Nanobody design against ribosomal protein bL21

The target is large ribosomal subunit protein bL21 from Bacteroidota.

Target sequence: MFAIVDIAGQQFKVKQNDSLFVHRLQGNPGDSVQPKVLMTSNGGSLNMNGSVQAEIMEHLQGDKVITFHKKRRKGYTKKIGHREALTKIRITSLA

Starting nanobody, numbered sequentially along the chain: QVQLQESGGGLVQAGGSLRLSCAASGNTFSILLMGWYRQAPGKEREFVAGIVDTETVYADSVKGRFTISRDNAKNTVYLQMNSLKPEDTAVYYCAAVLRYETELYWGQGTQVTVSS

Predicted complex (target, then binder):
């Protein structure tokens, strides 16, 4: 059984007990969230009335690809980090 | 990797019909499900129809008017859209759900415009 959910503008395929990193959500570790369910598949039976429960595990900052300025290639390396705010969630139930 | 190529979009008058196609290439044996989503200007992307093997599901707004089907020999899914209405105007995206990935794979989209 899996569901297709929309979380913070991205769509994911999830199963019970999956953990995934999504764009930062409001809330604290331990809080429950209910992602928007686009569809579910249960043994080949598809429907749009399913529900998904997830738990916020932690918030974190991810490092993104660092883009170097190319004005001067020798001796001048500048790291421009994109701090992507992420939330780790765990799928606690699927129905 | 999977590549999705949509086709069949265009301009059609209300009450008309249009057939969208989505051909999948690359690592197609990893595909669990294919489907169609749409996004109208200023709205969130919404699910339209999906197919797994022979099982199909439709959004209520298109049920009875749209039919999803697939041709496994061509790794292609189709969306037959009948009785089109102006509210069906959107960019239609083909999507694939892959066995070992959590993110969906998307085509580039094809515009469907229904005029009254």
């Amino acid at each position: 059984m899996f569901a297709i959910v929309d979380i913070a503008g991205q769509q994911f395929k999830v199963k019970q007990n999956d953990s995934l990193f999504v764009h930062r959500l409001q809330g604290n570790p331990g809080d429950s969230v209910q992602p928007k369910v686009l569809m579910t598949s249960n043994g080949g039976s598809l429907n749009m009335n399913g529900s998904v429960q997830a738990e916020i595990m932690e918030h974190l900052q991810g490092d993104k690809v660092i883009t170097f300025h190319k004005k001067r290639r020798k001796g001048y390396t500048k790291k421009i980090g994109h701090r992507e705010a992420l939330t780790k969630i765990r799928i606690t139930s699927l129905a | 990797q999977v590549q999705l190529q949509e086709s069949g979009g265009g301009l059609v008058q209300a009450g008309g019909s249009l057939r969208l196609s989505c051909a999948a290439s690359g690592n197609t044996f990893s595909i669990l499900l294919m489907g169609w989503y749409r996004q109208a200007p200023g709205k969130e992307r919404e699910f339209v129809a999906g197919i797994v093997d022979t099982e199909t599901v439709y959004a209520d707004s298109v049920k009875g008017r749209f039919t999803i089907s697939r041709d496994n020999a061509k790794n292609t899914v189709y969306l037959q859209m009948n009785s089109l209405k102006p509210e069906d105007t959107a960019v239609y995206y083909c999507a694939a759900v892959l066995r070992y990935e959590t993110e969906l794979y998307w085509g580039q989209g094809t515009q469907v415009t229904v005029s009254s």

All structures and changes in binding described here are computed predictions, not laboratory measurements.

Design 1. E55H swaps an acidic side chain in the nanobody's CDR2 for an imidazole ring. Glu55 has no assignable contacts, because the starting nanobody cannot be placed reliably on the target. Predicted affinity is about the same. The placement remains uncertain with His55, and the starting sequence stays the current lead.

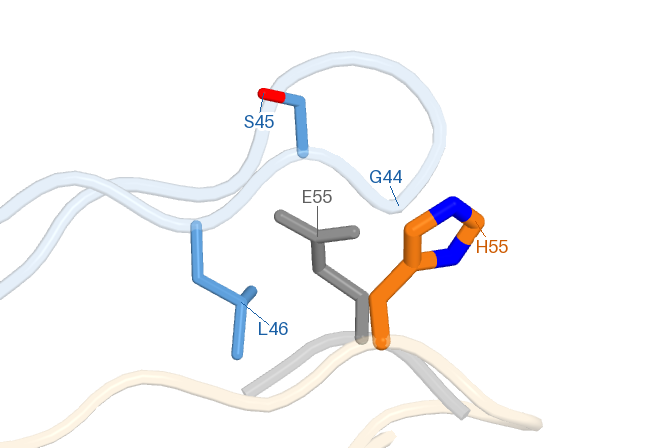
E55H near target Gly44, Ser45 and Leu46, with the old side chain in gray, the new one in orange and target residues in blue. Each close-up shows one of several predicted models, with close polar atoms joined by dashes; the text counts only contacts that most of the models share.

Design 2. E55R reverses the charge at the same CDR2 position, and L104K replaces a hydrophobic CDR3 residue with a positive one. Neither old residue has a known partner. The result is a poorer predicted binder, and both edits are dropped. There is still no dependable binding mode to explain the loss, and it cannot be assigned to either edit.

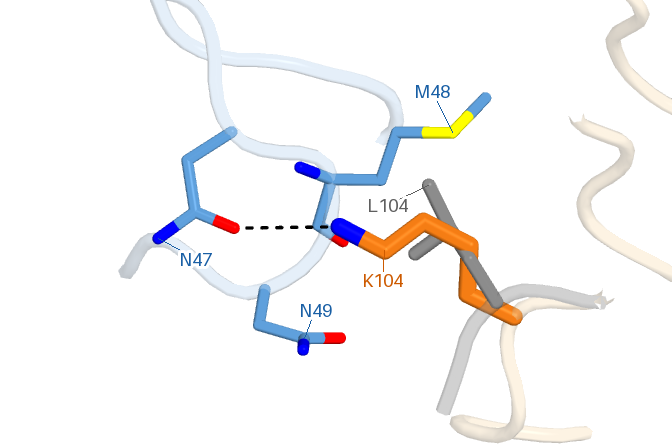
L104K near target Asn47, Met48 and Asn49, with the old binder superimposed on the new pose.

Design 3. L33F in CDR1 and T102Y in CDR3 introduce aromatic rings where the old residues have no established contacts. Predicted affinity hardly moves. The larger side chains do not settle the nanobody on a site, and neither is kept.

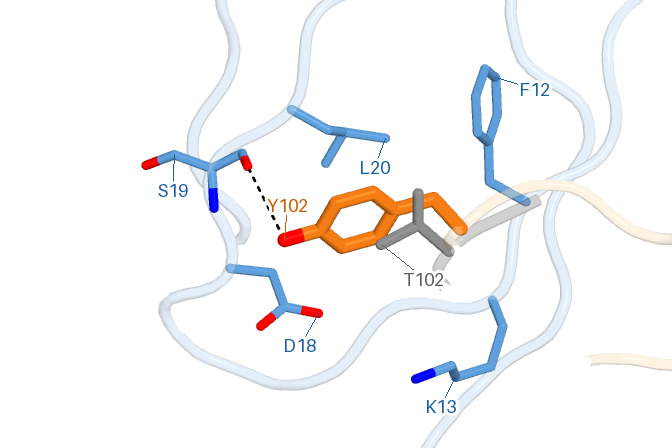
T102Y with target Phe12, Lys13, Asp18, Ser19 and Leu20.

Design 4. E55N puts a shorter, neutral amide in place of Glu55, whose partners are still unknown. This design is neither a better nor a poorer predicted binder. Removing the charge is evidently not enough to define an interface, so the current lead stands.

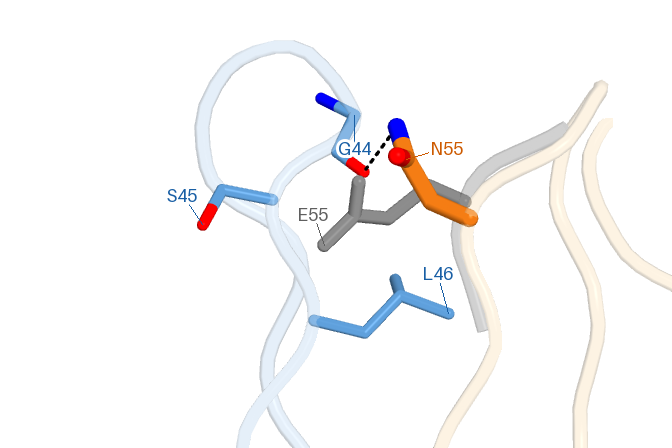
E55N beside target Gly44, Ser45 and Leu46.

Design 5. L32I moves the branch of a hydrophobic CDR1 side chain closer to the backbone. Leu32 has no contacts that can be trusted. Predicted affinity is essentially unchanged, the position on the target stays unresolved, and the edit is not carried into the next design.

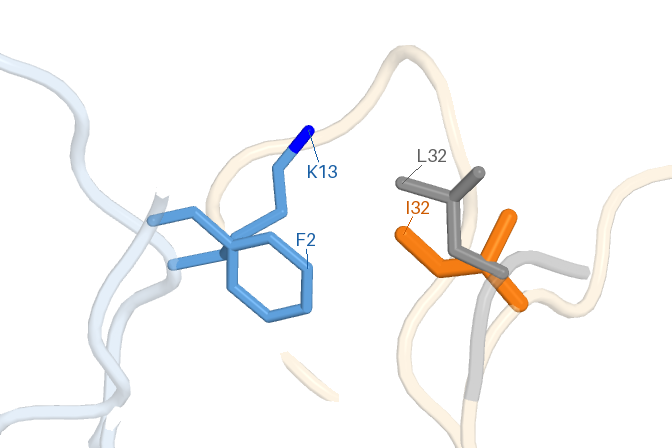
L32I with target Phe2 and Lys13.

Design 6. V52E replaces a small hydrophobic residue in CDR2, again without known partners, with a longer acidic one. Predicted affinity is higher, and this becomes the current lead. The nanobody now docks in a well-defined way, with Glu52 hydrogen bonding to target Ser41 and resting against target Leu46. Glutamate probably suits this spot because its carboxylate can accept a bond from the serine hydroxyl, which valine cannot do, while its methylenes still cover the leucine.

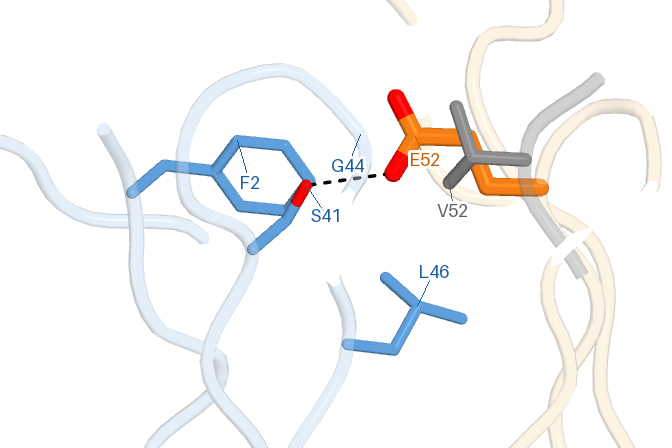
V52E among target Phe2, Ser41, Gly44 and Leu46.

Design 7. L32I in CDR1 is combined with R99P in CDR3. In the current lead, Leu32 lies against target Phe2, and the backbone of Arg99 hydrogen bonds to target Lys13. The pair gives a better predicted binder, and both edits are carried forward. Ile32 and Pro99 keep those same interactions. Nanobody Leu33 also reaches target Phe2, while nanobody Tyr37 leaves target Leu38. Proline may stiffen CDR3 in a useful shape, and it removes a positive charge near a lysine. Neither edit can take the credit, however, since L32I alone was tested only before the nanobody had a defined site.

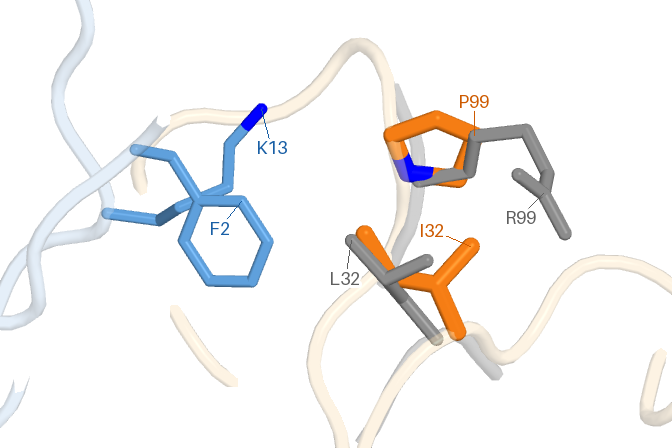
R99P and L32I with target Phe2 and Lys13.

Design 8. E52R reverses the charge of the CDR2 residue that bonds to target Ser41 and touches target Leu46. Predicted affinity is lower, so Glu52 stays. Arg52 retains both interactions and adds contact with target Gly44, so the contacts do not account for the loss. Its greater length or positive charge may suit the site less well.

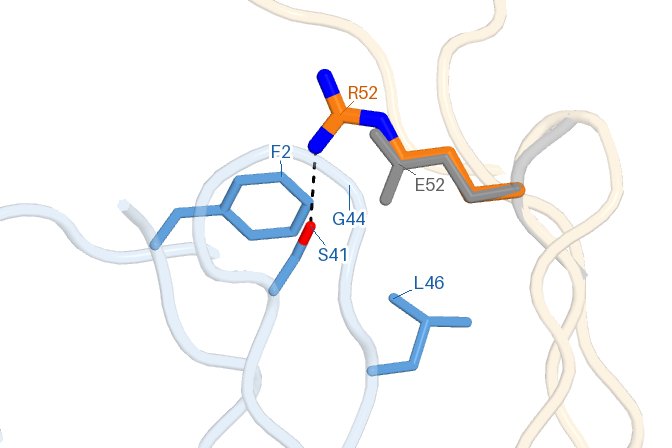
E52R with target Phe2, Ser41, Gly44 and Leu46.

Design 9. L104I alters the shape of a CDR3 residue that sits against target Ile4, Phe12 and Lys13. The design is a poorer predicted binder and is set aside. Ile104 keeps target Ile4 and Phe12 but trades Lys13 for Gln11, and nanobody Glu103 loses its contact with target Phe12. Branching next to the backbone may shift this stretch of the loop, which suggests that shape matters here as well as hydrophobicity.

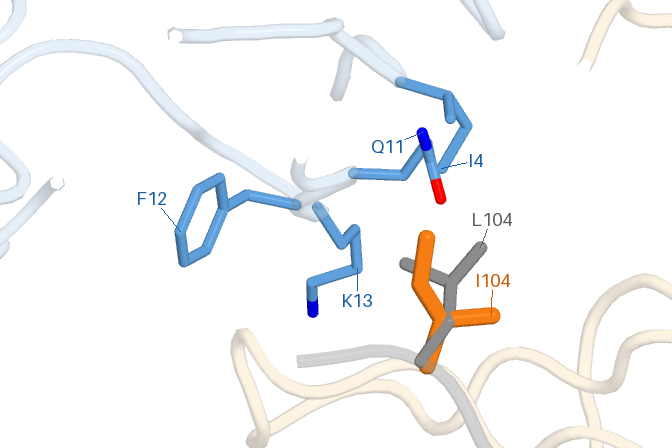
L104I against target Ile4, Gln11, Phe12 and Lys13.

Design 10. T102Q lengthens a polar CDR3 residue whose main chain hydrogen bonds to the main chain of target Lys13. Predicted affinity stays about level, and the current lead keeps Thr102. Gln102 preserves that bond and forms another to the backbone of target Ser19, but nanobody Leu104 loses touch with target Lys13. The gain and loss may cancel, and an exposed hydrogen bond often adds little because it replaces one to water.

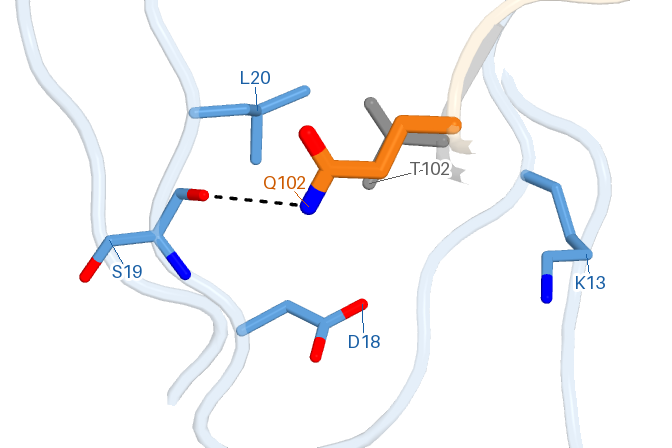
T102Q near target Lys13, Asp18, Ser19 and Leu20.

Design 11. L104F puts an aromatic ring in place of the CDR3 leucine that meets target Ile4, Phe12 and Lys13. Predicted affinity is much lower, and the edit is discarded. The nanobody can no longer be placed with confidence. As with isoleucine, the likely problem is shape, since a broad, rigid ring may not fit where leucine does.

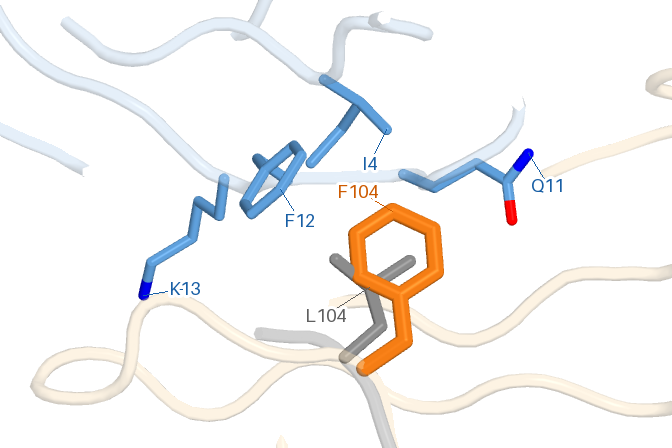
L104F with target Ile4, Gln11, Phe12 and Lys13.

Design 12. E52L substitutes a purely hydrophobic side chain for the CDR2 glutamate that engages target Ser41 and Leu46. This makes a far poorer predicted binder, and Glu52 is retained. Leu52 still touches target Leu46 but cannot bond to the serine, and nanobody Val97 comes away from target Phe2. Together with the valine at the start, this suggests that position 52 needs a polar tip.

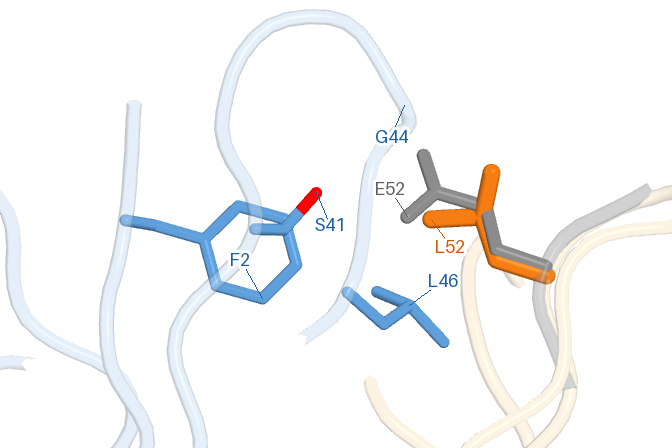
E52L among target Phe2, Ser41, Gly44 and Leu46.

Design 13. V57N makes a small CDR2 residue polar. Val57 nestles against target Leu46, Asn47 and Met48. Predicted affinity is far lower, leaving the current lead in place. With Asn57 the binding mode becomes uncertain again. An amide between leucine and methionine side chains would probably give up water without finding good partners, whereas valine matches that greasy surface.

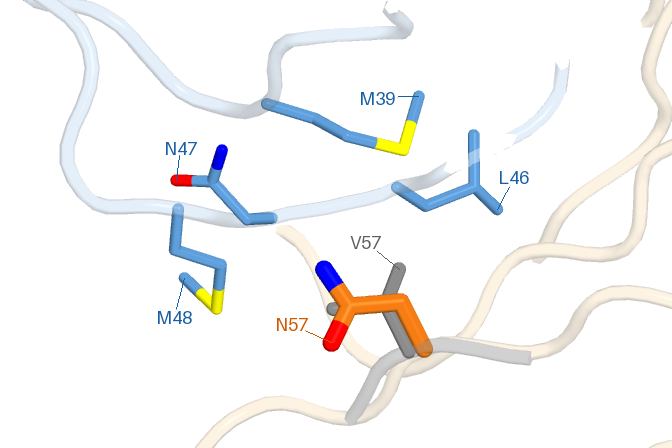
V57N beside target Met39, Leu46, Asn47 and Met48.

Design 14. E55S shortens and neutralizes the CDR2 glutamate, which in the current lead leans on target Leu46. The design is a much better predicted binder and becomes the current lead. Ser55 contacts target Ser45 and Leu46 and hydrogen bonds to the Leu46 backbone.

The surrounding interface adjusts as well. Nanobody Arg45 bonds to target Gln11, nanobody Phe47 meets target Leu38, and nanobody Glu52 reaches target Gly44. Nanobody Glu44 no longer sits close to the like-charged target Asp6. In exchange, nanobody Val97 leaves target Phe2 and nanobody Leu104 leaves target Ile4. A short hydroxyl side chain probably lets CDR2 sit snugly against the target strand. Histidine and asparagine made no difference here, but they were tested before V52E, so the comparison is not direct.

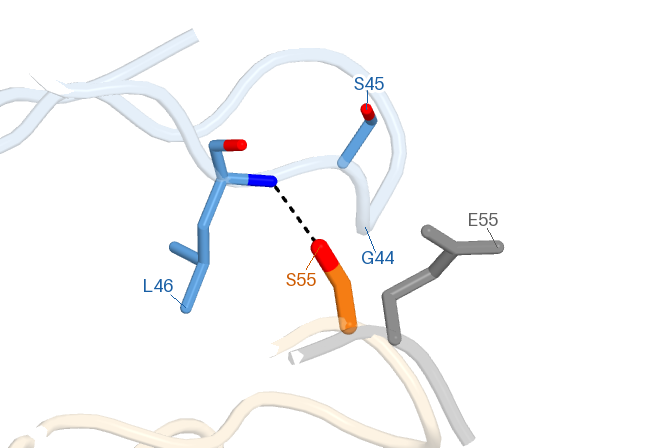
E55S against target Gly44, Ser45 and Leu46.

Design 15. E52R is applied to the Ser55 background, where Glu52 bonds to target Ser41 and touches target Gly44 and Leu46. Predicted affinity is much lower, and the edit is rejected. Arg52 keeps the Ser41 bond and the Leu46 contact, but loses Gly44, and much of the previous adjustment is undone. Nanobody Arg45, Phe47 and Ser55 lose target Gln11, Leu38 and Ser45 respectively, and nanobody Glu44 is again near target Asp6. Nanobody Val97 and Leu104 regain their earlier contacts. A bond to Ser41 is thus not sufficient, and arginine may be too bulky for the arrangement that serine allows.

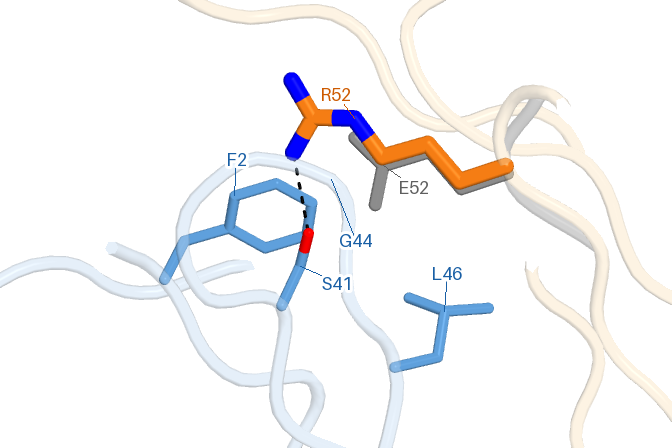
E52R near target Phe2, Ser41, Gly44 and Leu46.

Design 16. Y58I replaces a CDR2 tyrosine that only grazes target Met48. Predicted affinity is little changed, and the current lead keeps Tyr58. Ile58 makes the same marginal contact, so this side chain seems to lie at the rim of the interface and contribute little.

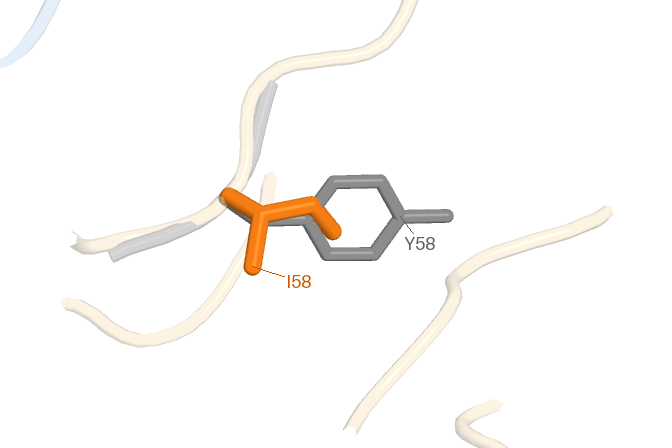
Y58I, with no target residue close enough to be drawn.

Design 17. E52L in CDR2 is paired with L104F in CDR3. Glu52 engages target Ser41, Gly44 and Leu46, while Leu104 rests on target Gln11 and Phe12. The combination is a far poorer predicted binder and is not kept. Leu52 adds target Phe2 but gives up the Ser41 bond. Phe104 and nanobody Leu33 both gain target Ile4, while nanobody Phe47, Ser55 and Val97 lose target Leu38, Ser45 and Ile4 respectively. Each edit was harmful alone on an earlier lead, so both may contribute, and the new hydrophobic contacts apparently do not compensate.

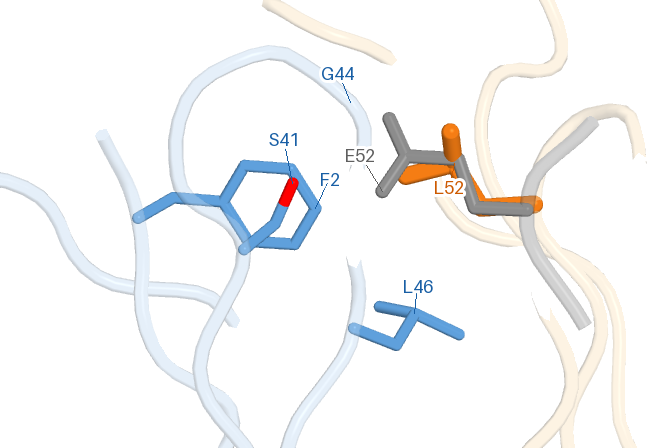
E52L with target Phe2, Ser41, Gly44 and Leu46.

The best design overall is design 14, which carries L32I, V52E, E55S and R99P. Its predicted affinity is much higher than that of the starting nanobody, and its interface is modelled with confidence.

Final sequence: QVQLQESGGGLVQAGGSLRLSCAASGNTFSIILMGWYRQAPGKEREFVAGIEDTSTVYADSVKGRFTISRDNAKNTVYLQMNSLKPEDTAVYYCAAVLPYETELYWGQGTQVTVSS

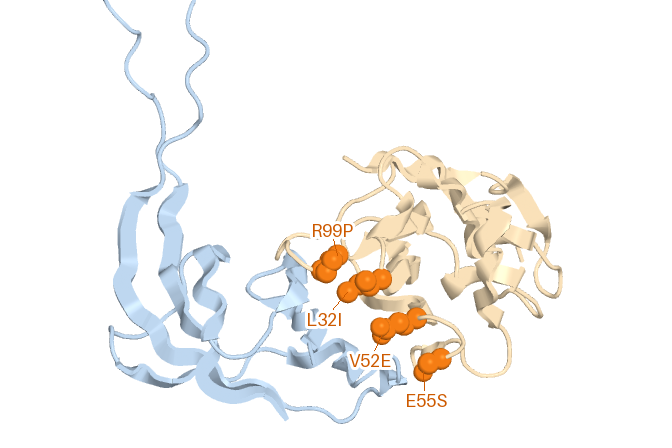
The final complex, with the target in pale blue, the nanobody in pale orange and side chains that differ from the start as orange spheres.

The predictions favor a binder that grips the target from Leu38 to Met48 with CDR2, and covers Ile4 and Gln11 to Lys13 with CDR3. In CDR2, they favor glutamate at 52 to bond with target Ser41, serine at 55 to reach the backbone of target Leu46, and a small hydrophobic residue such as valine at 57 against target Met39, Leu46 and Met48. In CDR3, leucine is the preferred shape at 104, beside target Gln11 and Phe12. Positions 99 and 102 hold target Lys13 through their backbones, and proline at 99 is favored in combination with isoleucine at 32.

Nanobody Ile32 and Leu33 provide hydrophobic cover for target Phe2, and nanobody Val97 does so for target Ile4. The framework also takes part, with Phe47 on target Leu38, Met39 and Met48, and with Arg45 and Trp106 at target Gln11. Nanobody positions 58 and 102 tolerate the single substitutions tried. The predictions disfavor valine, leucine or arginine at 52, asparagine at 57, and isoleucine or phenylalanine at 104. They also hint that acidic nanobody residues are best kept away from target Asp6.